# Mutating a minibinder against an HTH tetR-type domain-containing protein

The target is an HTH tetR-type domain-containing protein.

Target sequence: MRTRANLLDAAFAVFAAKGFGRVSIEEVCESAGYSRGAFYSNFDSLDELFFALYGQRADLIAEQVTTALAADGPGLDVPAAVERVTEVLLLDRDWLLVKTDFLVHAARDPAVARTLLEHRARLRRAIADRLARARGHTALPAVLGDADEAAHAVVAAYDGVTTQLLLDRDVAGARVWLGQLLTALLTDGSTRH

Starting binder sequence: MSEALELLSEDPEEGLREFLRILERNGSQLTDEELKNYFIDANKVLNDYFRDIISSSSSSNSAELVSLFRRSFGLFDLILENYYKEKEERE

Here is the predicted structure of the unmutated complex.
Amino acid sequence: MRTRANLLDAAFAVFAAKGFGRVSIEEVCESAGYSRGAFYSNFDSLDELFFALYGQRADLIAEQVTTALAADGPGLDVPAAVERVTEVLLLDRDWLLVKTDFLVHAARDPAVARTLLEHRARLRRAIADRLARARGHTALPAVLGDADEAAHAVVAAYDGVTTQLLLDRDVAGARVWLGQLLTALLTDGSTRH
Amino acid sequence: MSEALELLSEDPEEGLREFLRILERNGSQLTDEELKNYFIDANKVLNDYFRDIISSSSSSNSAELVSLFRRSFGLFDLILENYYKEKEERE
């Protein structure tokens, strides 16, 4: 358990510095201070290690979003919820670099792509379940369909806004833009004046 | 590749189809850096497009906006899913 966590931390740092596709297991081991044998006791490959990292980040994002959405009790005040989400959501450039490099890797390997889509579906499911609980007995806006549709839109907004940080590093602007997007997605336009 | 990005800025739905078509045809010939930049550049064009729509609040149709957003702004998954479709069609 300590060895696994140390390998994950070292791997993330090396991936962020060099790019996922340019990193070897030996480099991760050297950075972490462990043997290749210790690596293989915890992971079958760098792909498996990345999926462990992705799961940790996905769980963190899901918890941050749902905690922010749950703060209003039984009713959902969309503007206030969106403000809270954008304040707490992690906008980590190193993670964005690593994730984007892995996208390129996954795009060239169908087995890796399938597994990544499965992890992303699990993230969306976690968000959807919490959106359903946070809204209580309030029906979702018709424009969103169901909680799965809303979760899909939220993840897409997060991915889209955060990818732009690779170009401009404007975290404050990204938070404002994410807030504008989430407000547009989560507000029922058919009931506005 | 620049033609797809221009089309994407004018008509995201048609631009996305052209984006994916070029990825299918030429993706294996791109370097990792070129593929990454293609994704990042397309994402920027879509951000700019939606920023313009949202800033002009009087013209938004919520249902139409949400539908277009889901199909066009999810580039991460679209790239991954396009690879699946290519593989299945070859079998």
């Amino acid at each position: 358990m300590r060895t696994r966590a140390n390998l994950l931390d070292a791997a993330f740092a090396v991936f962020a510095a060099k790019g996922f596709g340019r990193v070897s297991i030996e480099e991760v081991c050297e950075s972490a201070g462990y043997s290749r044998g210790a690596f293989y006791s915890n992971f079958d490959s760098l792909d498996e290690l990345f999926f462990a990292l992705y799961g940790q980040r996905a769980d963190l994002i899901a918890e941050q979003v749902t905690t922010a959405l749950a703060a209003d009790g039984p009713g959902l005040d969309v503007p206030a919820a969106v403000e809270r989400v954008t304040e707490v959501l992690l906008l980590d450039r190193d993670w964005l670099l690593v994730k984007t490099d892995f996208l390129v890797h996954a795009a060239r390997d169908p087995a890796v792509a399938r597994t990544l889509l499965e992890h992303r579906a699990r993230l969306r499911r976690a968000i959807a379940d919490r959106l359903a609980r946070a809204r209580g007995h309030t029906a979702l806006p018709a424009v969103l369909g169901d909680a799965d549709e809303a979760a899909h839109a939220v993840v897409a907004a997060y991915d889209g806004v955060t990818t732009q940080l690779l170009l401009d590093r404007d975290v404050a602007g990204a938070r404002v833009w994410l807030g504008q997007l989430l407000t547009a997605l989560l507000t029922d336009g058919s009931t506005r004046h | 590749m620049s033609e797809a990005l221009e089309l994407l800025s004018e008509d995201p739905e048609e631009g996305l189809r052209e984006f994916l078509r070029i990825l299918e045809r030429n993706g294996s010939q791109l370097t990792d850096e070129e593929l990454k930049n293609y994704f990042i550049d397309a994402n920027k064009v879509l951000n700019d497009y939606f920023r313009d729509i949202i800033s002009s609040s009087s013209s938004s149709n919520s249902a139409e906006l949400v539908s277009l957003f889901r199909r066009s702004f999810g580039l991460f998954d679209l790239i991954l899913e396009n690879y699946y479709k290519e593989k299945e069609e070859r079998e």

Every structure and binding effect described here is a computational prediction, with no experimental measurement behind it.

Round 1. The binder's Phe39, in helix 3, rests against the target's Thr100, Leu103 and Thr163. Is F39R predicted to impair binding? Result: Yes, severely, and the starting design remains the parent. Arg39 keeps only Leu103, and the binder's Phe73 and Phe76 lose some of their contacts too. A flexible, charged side chain is probably a poor substitute for an aromatic ring among these uncharged residues.

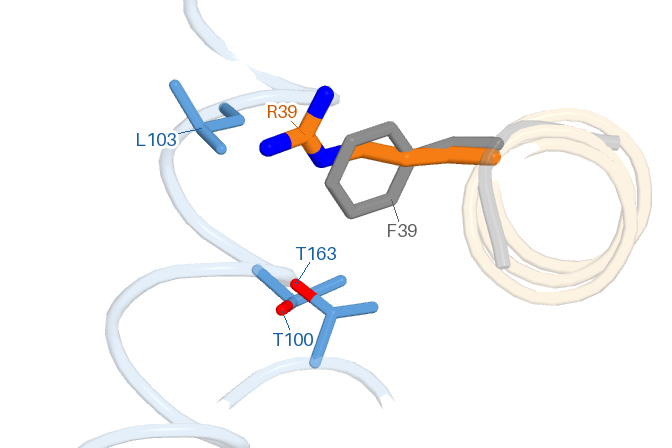
F39R with the target's Thr100, Leu103 and Thr163; in close-ups the old side chain is gray, the new one orange and target residues blue. Here and below, any dashes link polar atoms that lie close in one sampled model; the text follows the consensus of the predictions, so the two can differ.

Round 2. In binder helix 5, Leu80 sits among the target's Leu103, Ala106, Ala113, Leu116 and Leu117. Would L80E make this a weaker binder? Result: Yes, it is predicted to be weaker, so the parent stays. Glu80 holds on to Leu117 and forms a salt bridge with the target's Arg124, but leaves the rest of the patch. The new charge pair apparently cannot pay for the lost hydrophobic packing.

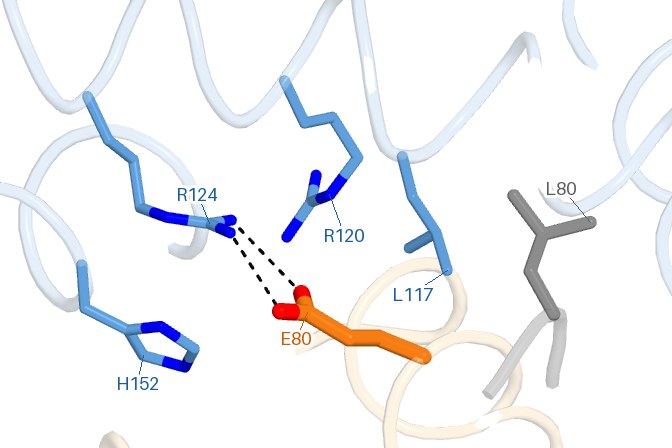
L80E, with the old binder laid onto the new pose, beside the target's Leu117, Arg120, Arg124 and His152.

Round 3. The binder's Thr31, in the loop before helix 3, only grazes the target's Arg108. Does T31Y compromise recognition of the target? Result: Yes, predicted recognition suffers, and the mutation is dropped. Tyr31 comes no closer to a real interaction with Arg108, while the binder's distant Asp77 loses touch with the target's Leu117. The local contacts do not explain the decline.

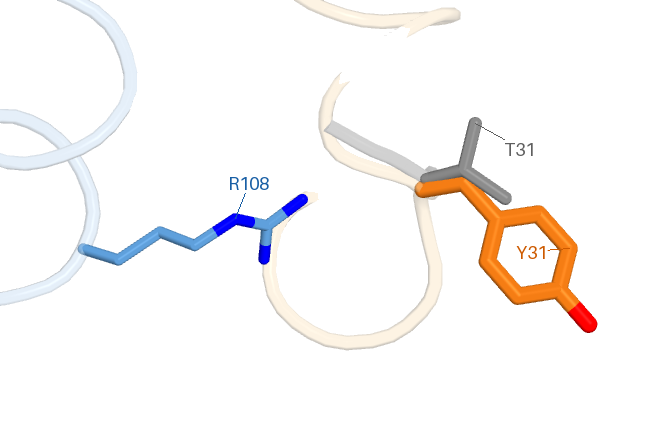
T31Y and the target's Arg108.

Round 4. Arg70, in binder helix 4, forms a salt bridge with the target's Glu149. Should we expect R70H to keep, gain or lose binding? Result: It is likely to keep it, and with no clear gain the parent is unchanged. His70 lies against Glu149 without the salt bridge, which suggests that this charge pair adds little.

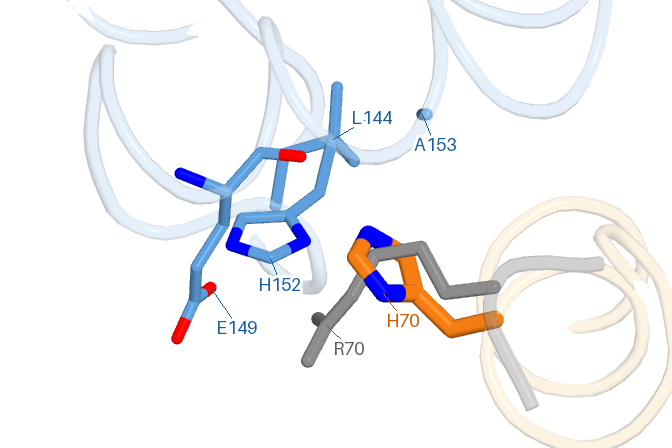
R70H with the target's Leu144, Glu149, His152 and Ala153.

Round 5. Also in binder helix 4, Phe73 covers the target's Ala156, Ala157, Gly160 and Leu181. With F73V, does predicted binding drop? Result: Yes, it drops, and Phe73 stays. Val73 only brushes Ala156 and Gly160, and the binder's Phe50 and Ile79 lose their target contacts. Alanine and glycine leave room on a helix surface for a large partner, and valine is probably too short to fill it.

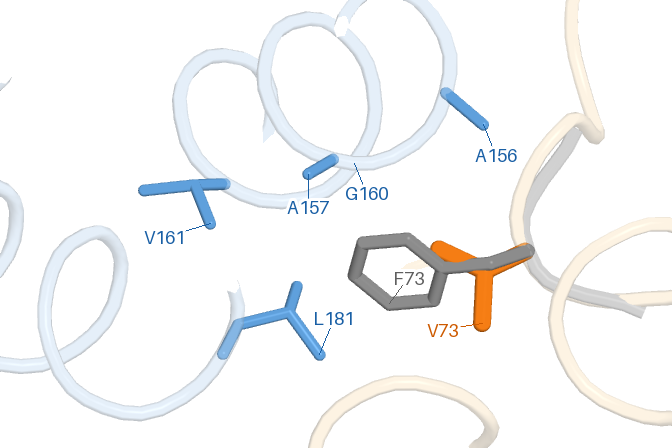
F73V with the target's Ala156, Ala157, Gly160, Val161 and Leu181.

Round 6. Lys44, midway along binder helix 3, leans on the target's Leu167. Does K44P impair binding in the model? Result: Yes, heavily, and it is discarded. Pro44 still touches Leu167, but the binder's Phe39 loses the target's Thr100 and Leu103, and its Ile40 loses Leu166. Proline lacks the backbone NH that a helix needs for hydrogen bonding, so it likely distorts the helix and displaces these neighbors.

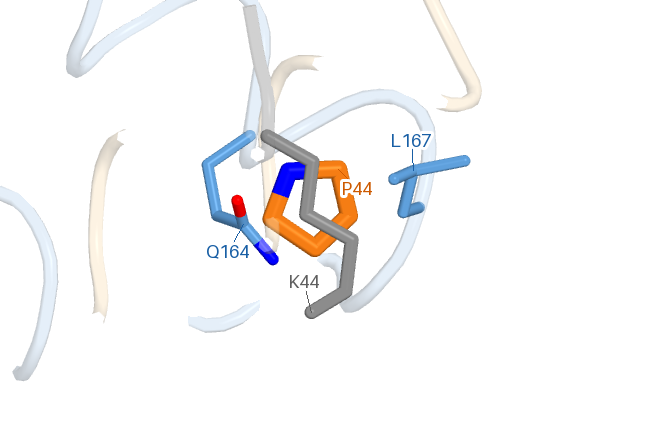
K44P with the target's Gln164 and Leu167.

Round 7. The binder's Val66, in helix 4, contacts the target's Leu185. Might V66D weaken binding? Result: Not weaker, just about equivalent in the prediction, and the parent keeps its valine. Asp66 makes only a glancing contact with Leu185. Trading a hydrophobic group for a charge at so little cost suggests that this position is peripheral and can reach water.

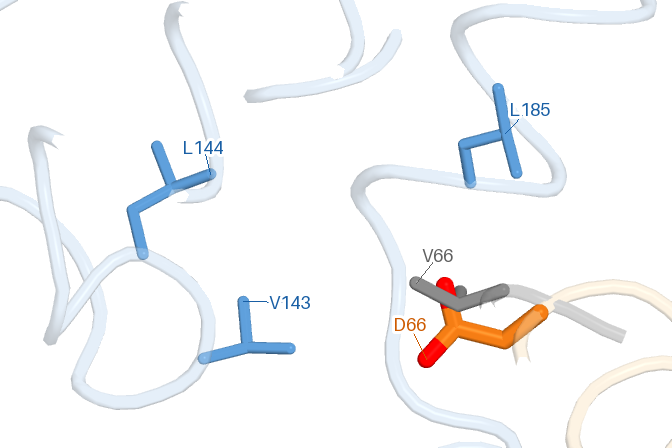
V66D with the target's Val143, Leu144 and Leu185.

Round 8. Late in binder helix 5, Lys87 lies against the target's Pro110. Is K87S expected to compromise recognition? Result: No, predicted recognition improves, and this variant becomes the parent. Ser87 still meets Pro110, while far away the binder's Ala63 and Val66 pick up the target's Val143 and Leu144, respectively. Removing a long, positive side chain near the target's Arg114 may let the binder settle differently, though the contact at Pro110 does not itself explain the gain.

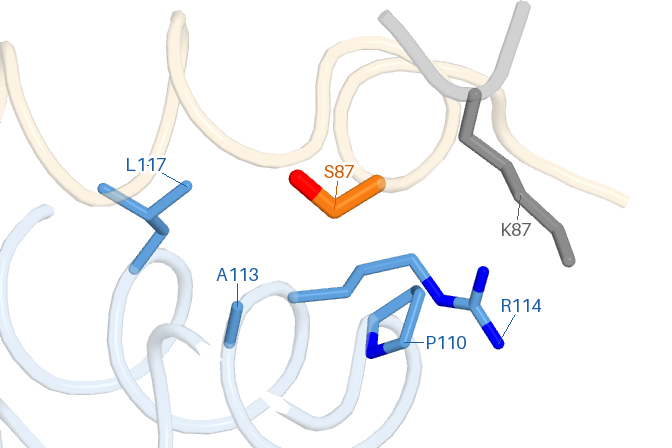
K87S, with the old binder laid onto the new pose, beside the target's Pro110, Ala113, Arg114 and Leu117.

Round 9. Phe50, in binder helix 3, sits against the target's Trp177. Is F50M likely to keep, gain or lose binding relative to the K87S parent? Result: It is likely to lose binding, so Phe50 is retained. Met50 still reaches Trp177, but the binder's Ala63 and Val66 come away from the target's Val143, Leu144 and Leu185. A rigid ring may brace against tryptophan better than a flexible chain does, steadying this end of the interface.

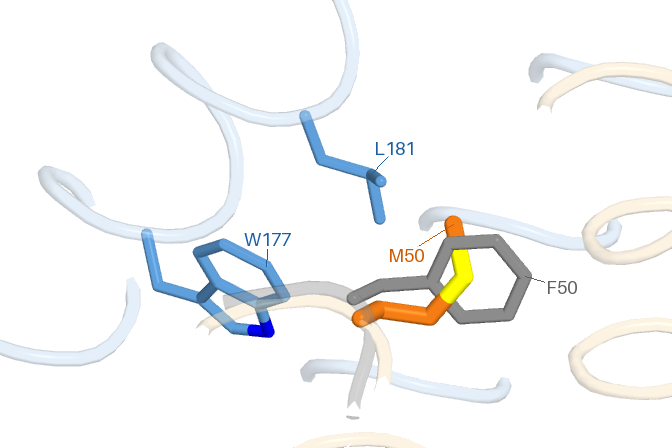
F50M with the target's Trp177 and Leu181.

Round 10. Asn43, in binder helix 3, hydrogen bonds to the backbone of the target's Gly160 and nestles against that residue and Thr163. Does computed binding fall with N43Q? Result: No, it climbs, and the parent now carries both K87S and N43Q. Gln43 keeps the packing but gives up the hydrogen bond. Nearby, the binder's Ile40 gains the target's Thr163 and its Asn47 gains a hydrogen bond to Gln164, although Leu80 loses the target's Ala106. The longer amide seems to help by letting its neighbors fit better.

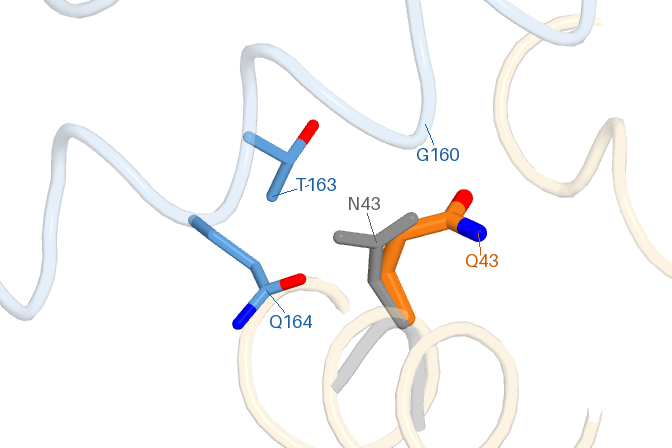
N43Q with the target's Gly160, Thr163 and Gln164.

Round 11. Ser67, in binder helix 4, has no lasting contact with the target. Is S67D predicted to impair binding? Result: No, binding is left essentially intact, and the parent stays. Asp67 finds no partner either, so the added charge presumably sits in water.

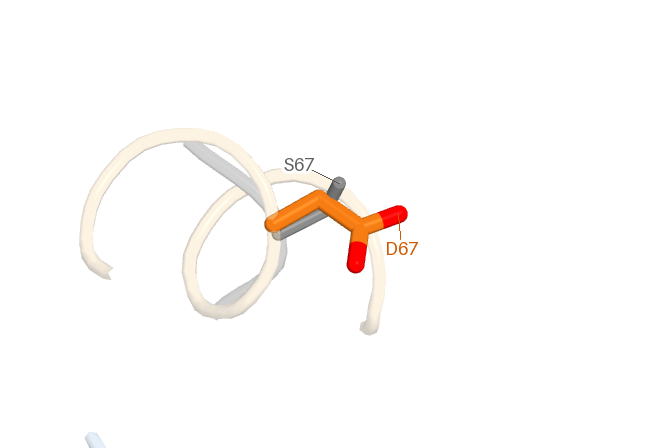
S67D, with no target residue close enough to be drawn.

Round 12. Glu91 is the binder's C-terminal residue and does not consistently touch the target. Would E91N give a weaker binder? Result: Not weaker, just comparable by prediction, and it is not carried forward. Asn91 is equally detached, which probably explains why losing the side-chain charge matters so little.

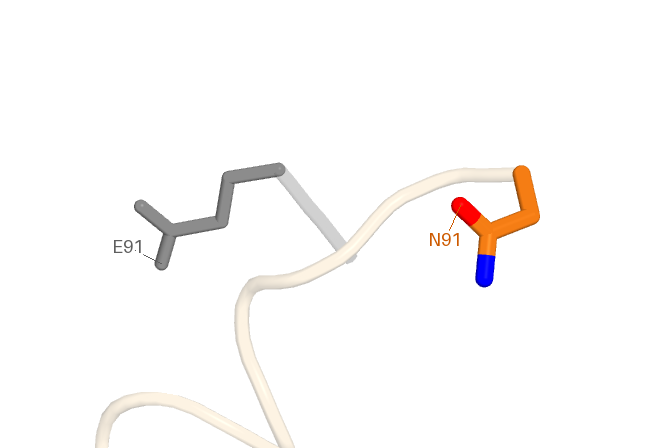
E91N, with the old binder laid onto the new pose and no target residue close enough to be drawn.

Round 13. Arg51, in binder helix 3, hydrogen bonds to the target's Gln164 and lies along Trp177. Does R51K compromise recognition? Result: No, predicted recognition is largely unaffected, and the parent keeps Arg51. Lys51 preserves the Trp177 contact without the hydrogen bond. That bond appears dispensable, at least while a long side chain still covers the tryptophan.

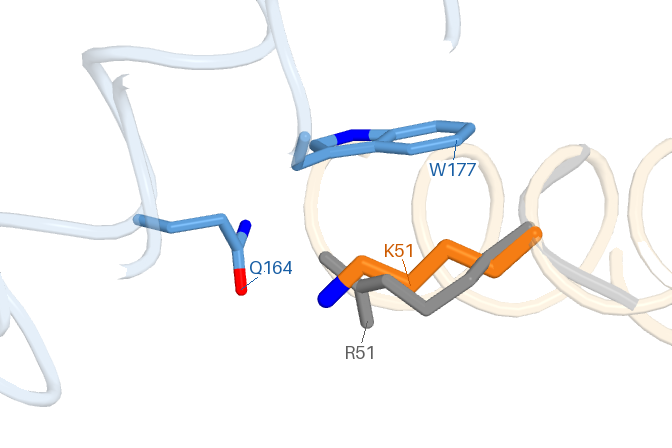
R51K with the target's Gln164 and Trp177.

Round 14. In the parent carrying K87S and N43Q, Phe73 still spans the target's Ala156, Ala157, Gly160 and Leu181. Is F73V expected to keep, gain or lose binding in this setting? Result: It is likely to lose a great deal, and is set aside. Val73 reaches Ala156 and Ala157 but neither Gly160 nor Leu181, and the binder's Asn47 and Phe50 both let go of the target's Trp177. The loss in both backgrounds supports the inference that this site needs more bulk than valine offers.

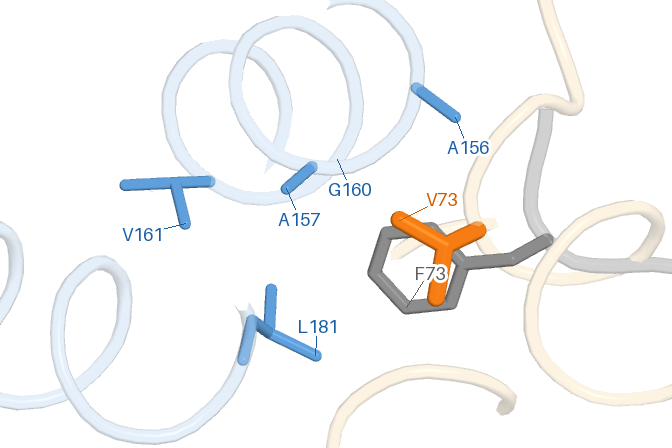
F73V in the K87S and N43Q parent, with the target's Ala156, Ala157, Gly160, Val161 and Leu181.

Round 15. The binder's Gly74, at the turn between helices 4 and 5, just skims the target's Ala156. With G74F, does modelled binding drop? Result: Yes, it drops sharply, and the glycine stays. Phe74 makes contact with His152 and Ala156, but the binder's Asn47 loses its packing against the target's Gln164 and its hydrogen bond to Trp177, and Phe39 shifts from Thr100 toward Val104 and Ala107. The ring may wedge the binder out of position, or the turn may need glycine's backbone freedom.

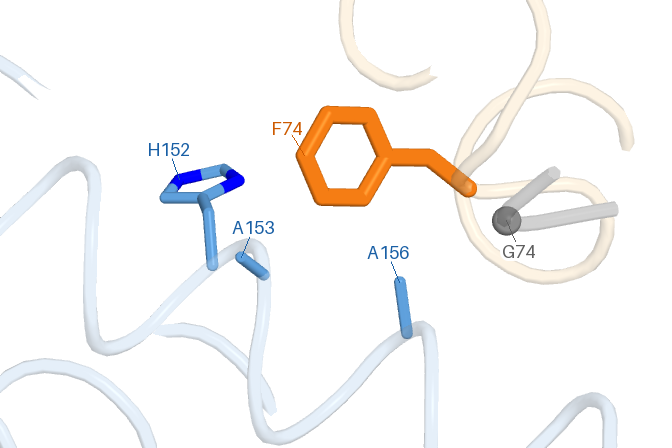
G74F with the target's His152, Ala153 and Ala156.

Round 16. Glu86, in binder helix 5, makes no persistent contact with the target. Does E86S impair predicted binding? Result: No, binding stays much the same, and so does the parent. Ser86 also remains clear of the target, consistent with an exposed position that tolerates a smaller polar residue.

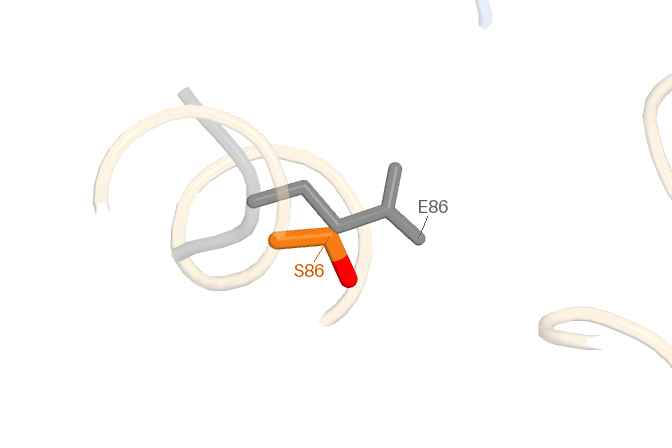
E86S, with no target residue close enough to be drawn.

Round 17. Asp77, in binder helix 5, forms salt bridges with the target's Arg120 and Arg124, and also lies near the like-charged Asp159. Might D77I make the binder weaker? Result: Yes, far weaker in the prediction, and the parent is kept. Ile77 touches Arg120 but cannot pair with either arginine, and the binder's Phe39 and Asn47 lose contacts as well. The salt bridges likely anchor this region and outweigh any repulsion from Asp159.

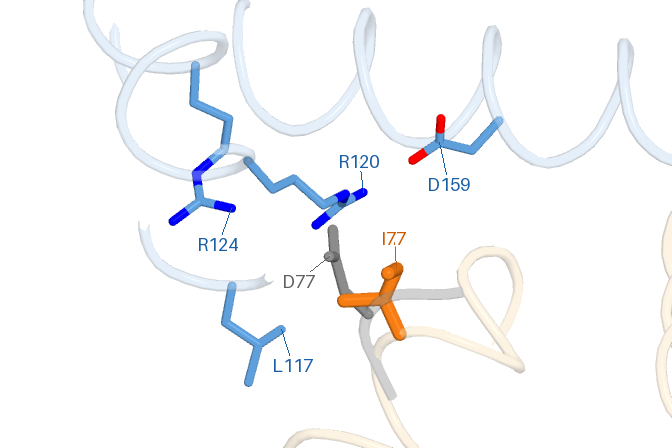
D77I with the target's Leu117, Arg120, Arg124 and Asp159.

The best design overall is the starting binder with N43Q and K87S. It is predicted to bind better than the start, and its interface is modelled with confidence.

Final binder sequence: MSEALELLSEDPEEGLREFLRILERNGSQLTDEELKNYFIDAQKVLNDYFRDIISSSSSSNSAELVSLFRRSFGLFDLILENYYKESEERE

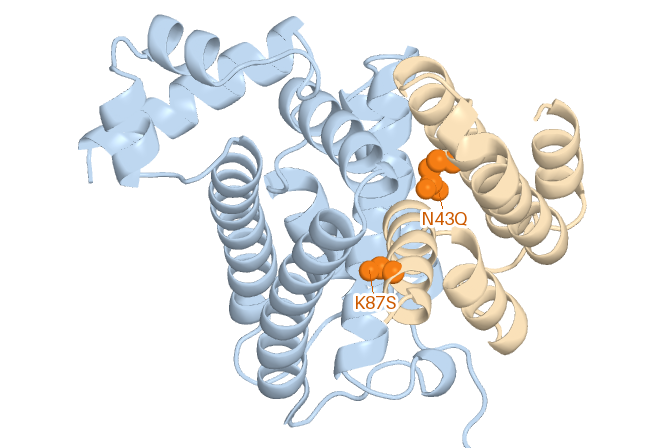
The whole final complex, with the target pale blue, the binder pale orange and the side chains that differ from the start as orange spheres.

So what does this target want from a binder? The predictions favor large hydrophobic side chains spread across binder helices 3, 4 and 5. These are Phe39 against the target's Thr100, Leu103 and Thr163, Phe50 against Trp177, Phe73 over the small residues around Gly160, and Leu80 in the patch around Leu116 and Leu117. The binder's Ile40, Ile54, Phe69 and Phe76 extend this surface, though their importance is untested.

Among polar residues, the predictions favor an acid at binder position 77, facing the target's Arg120 and Arg124. They also prefer glutamine to asparagine at 43 and serine to lysine at 87. The binder's Arg70 salt bridge and Arg51 hydrogen bond each seem expendable, and positions 66, 67, 86 and 91 tolerate the polar replacements tried.

The changes to avoid, on these predictions, are a charge at binder position 39 or 80, a small side chain at 73, methionine at 50, a hydrophobic replacement for Asp77, proline within helix 3, and an aromatic ring at loop position 31 or 74. A new contact is worth little if it unsettles the packing already in place.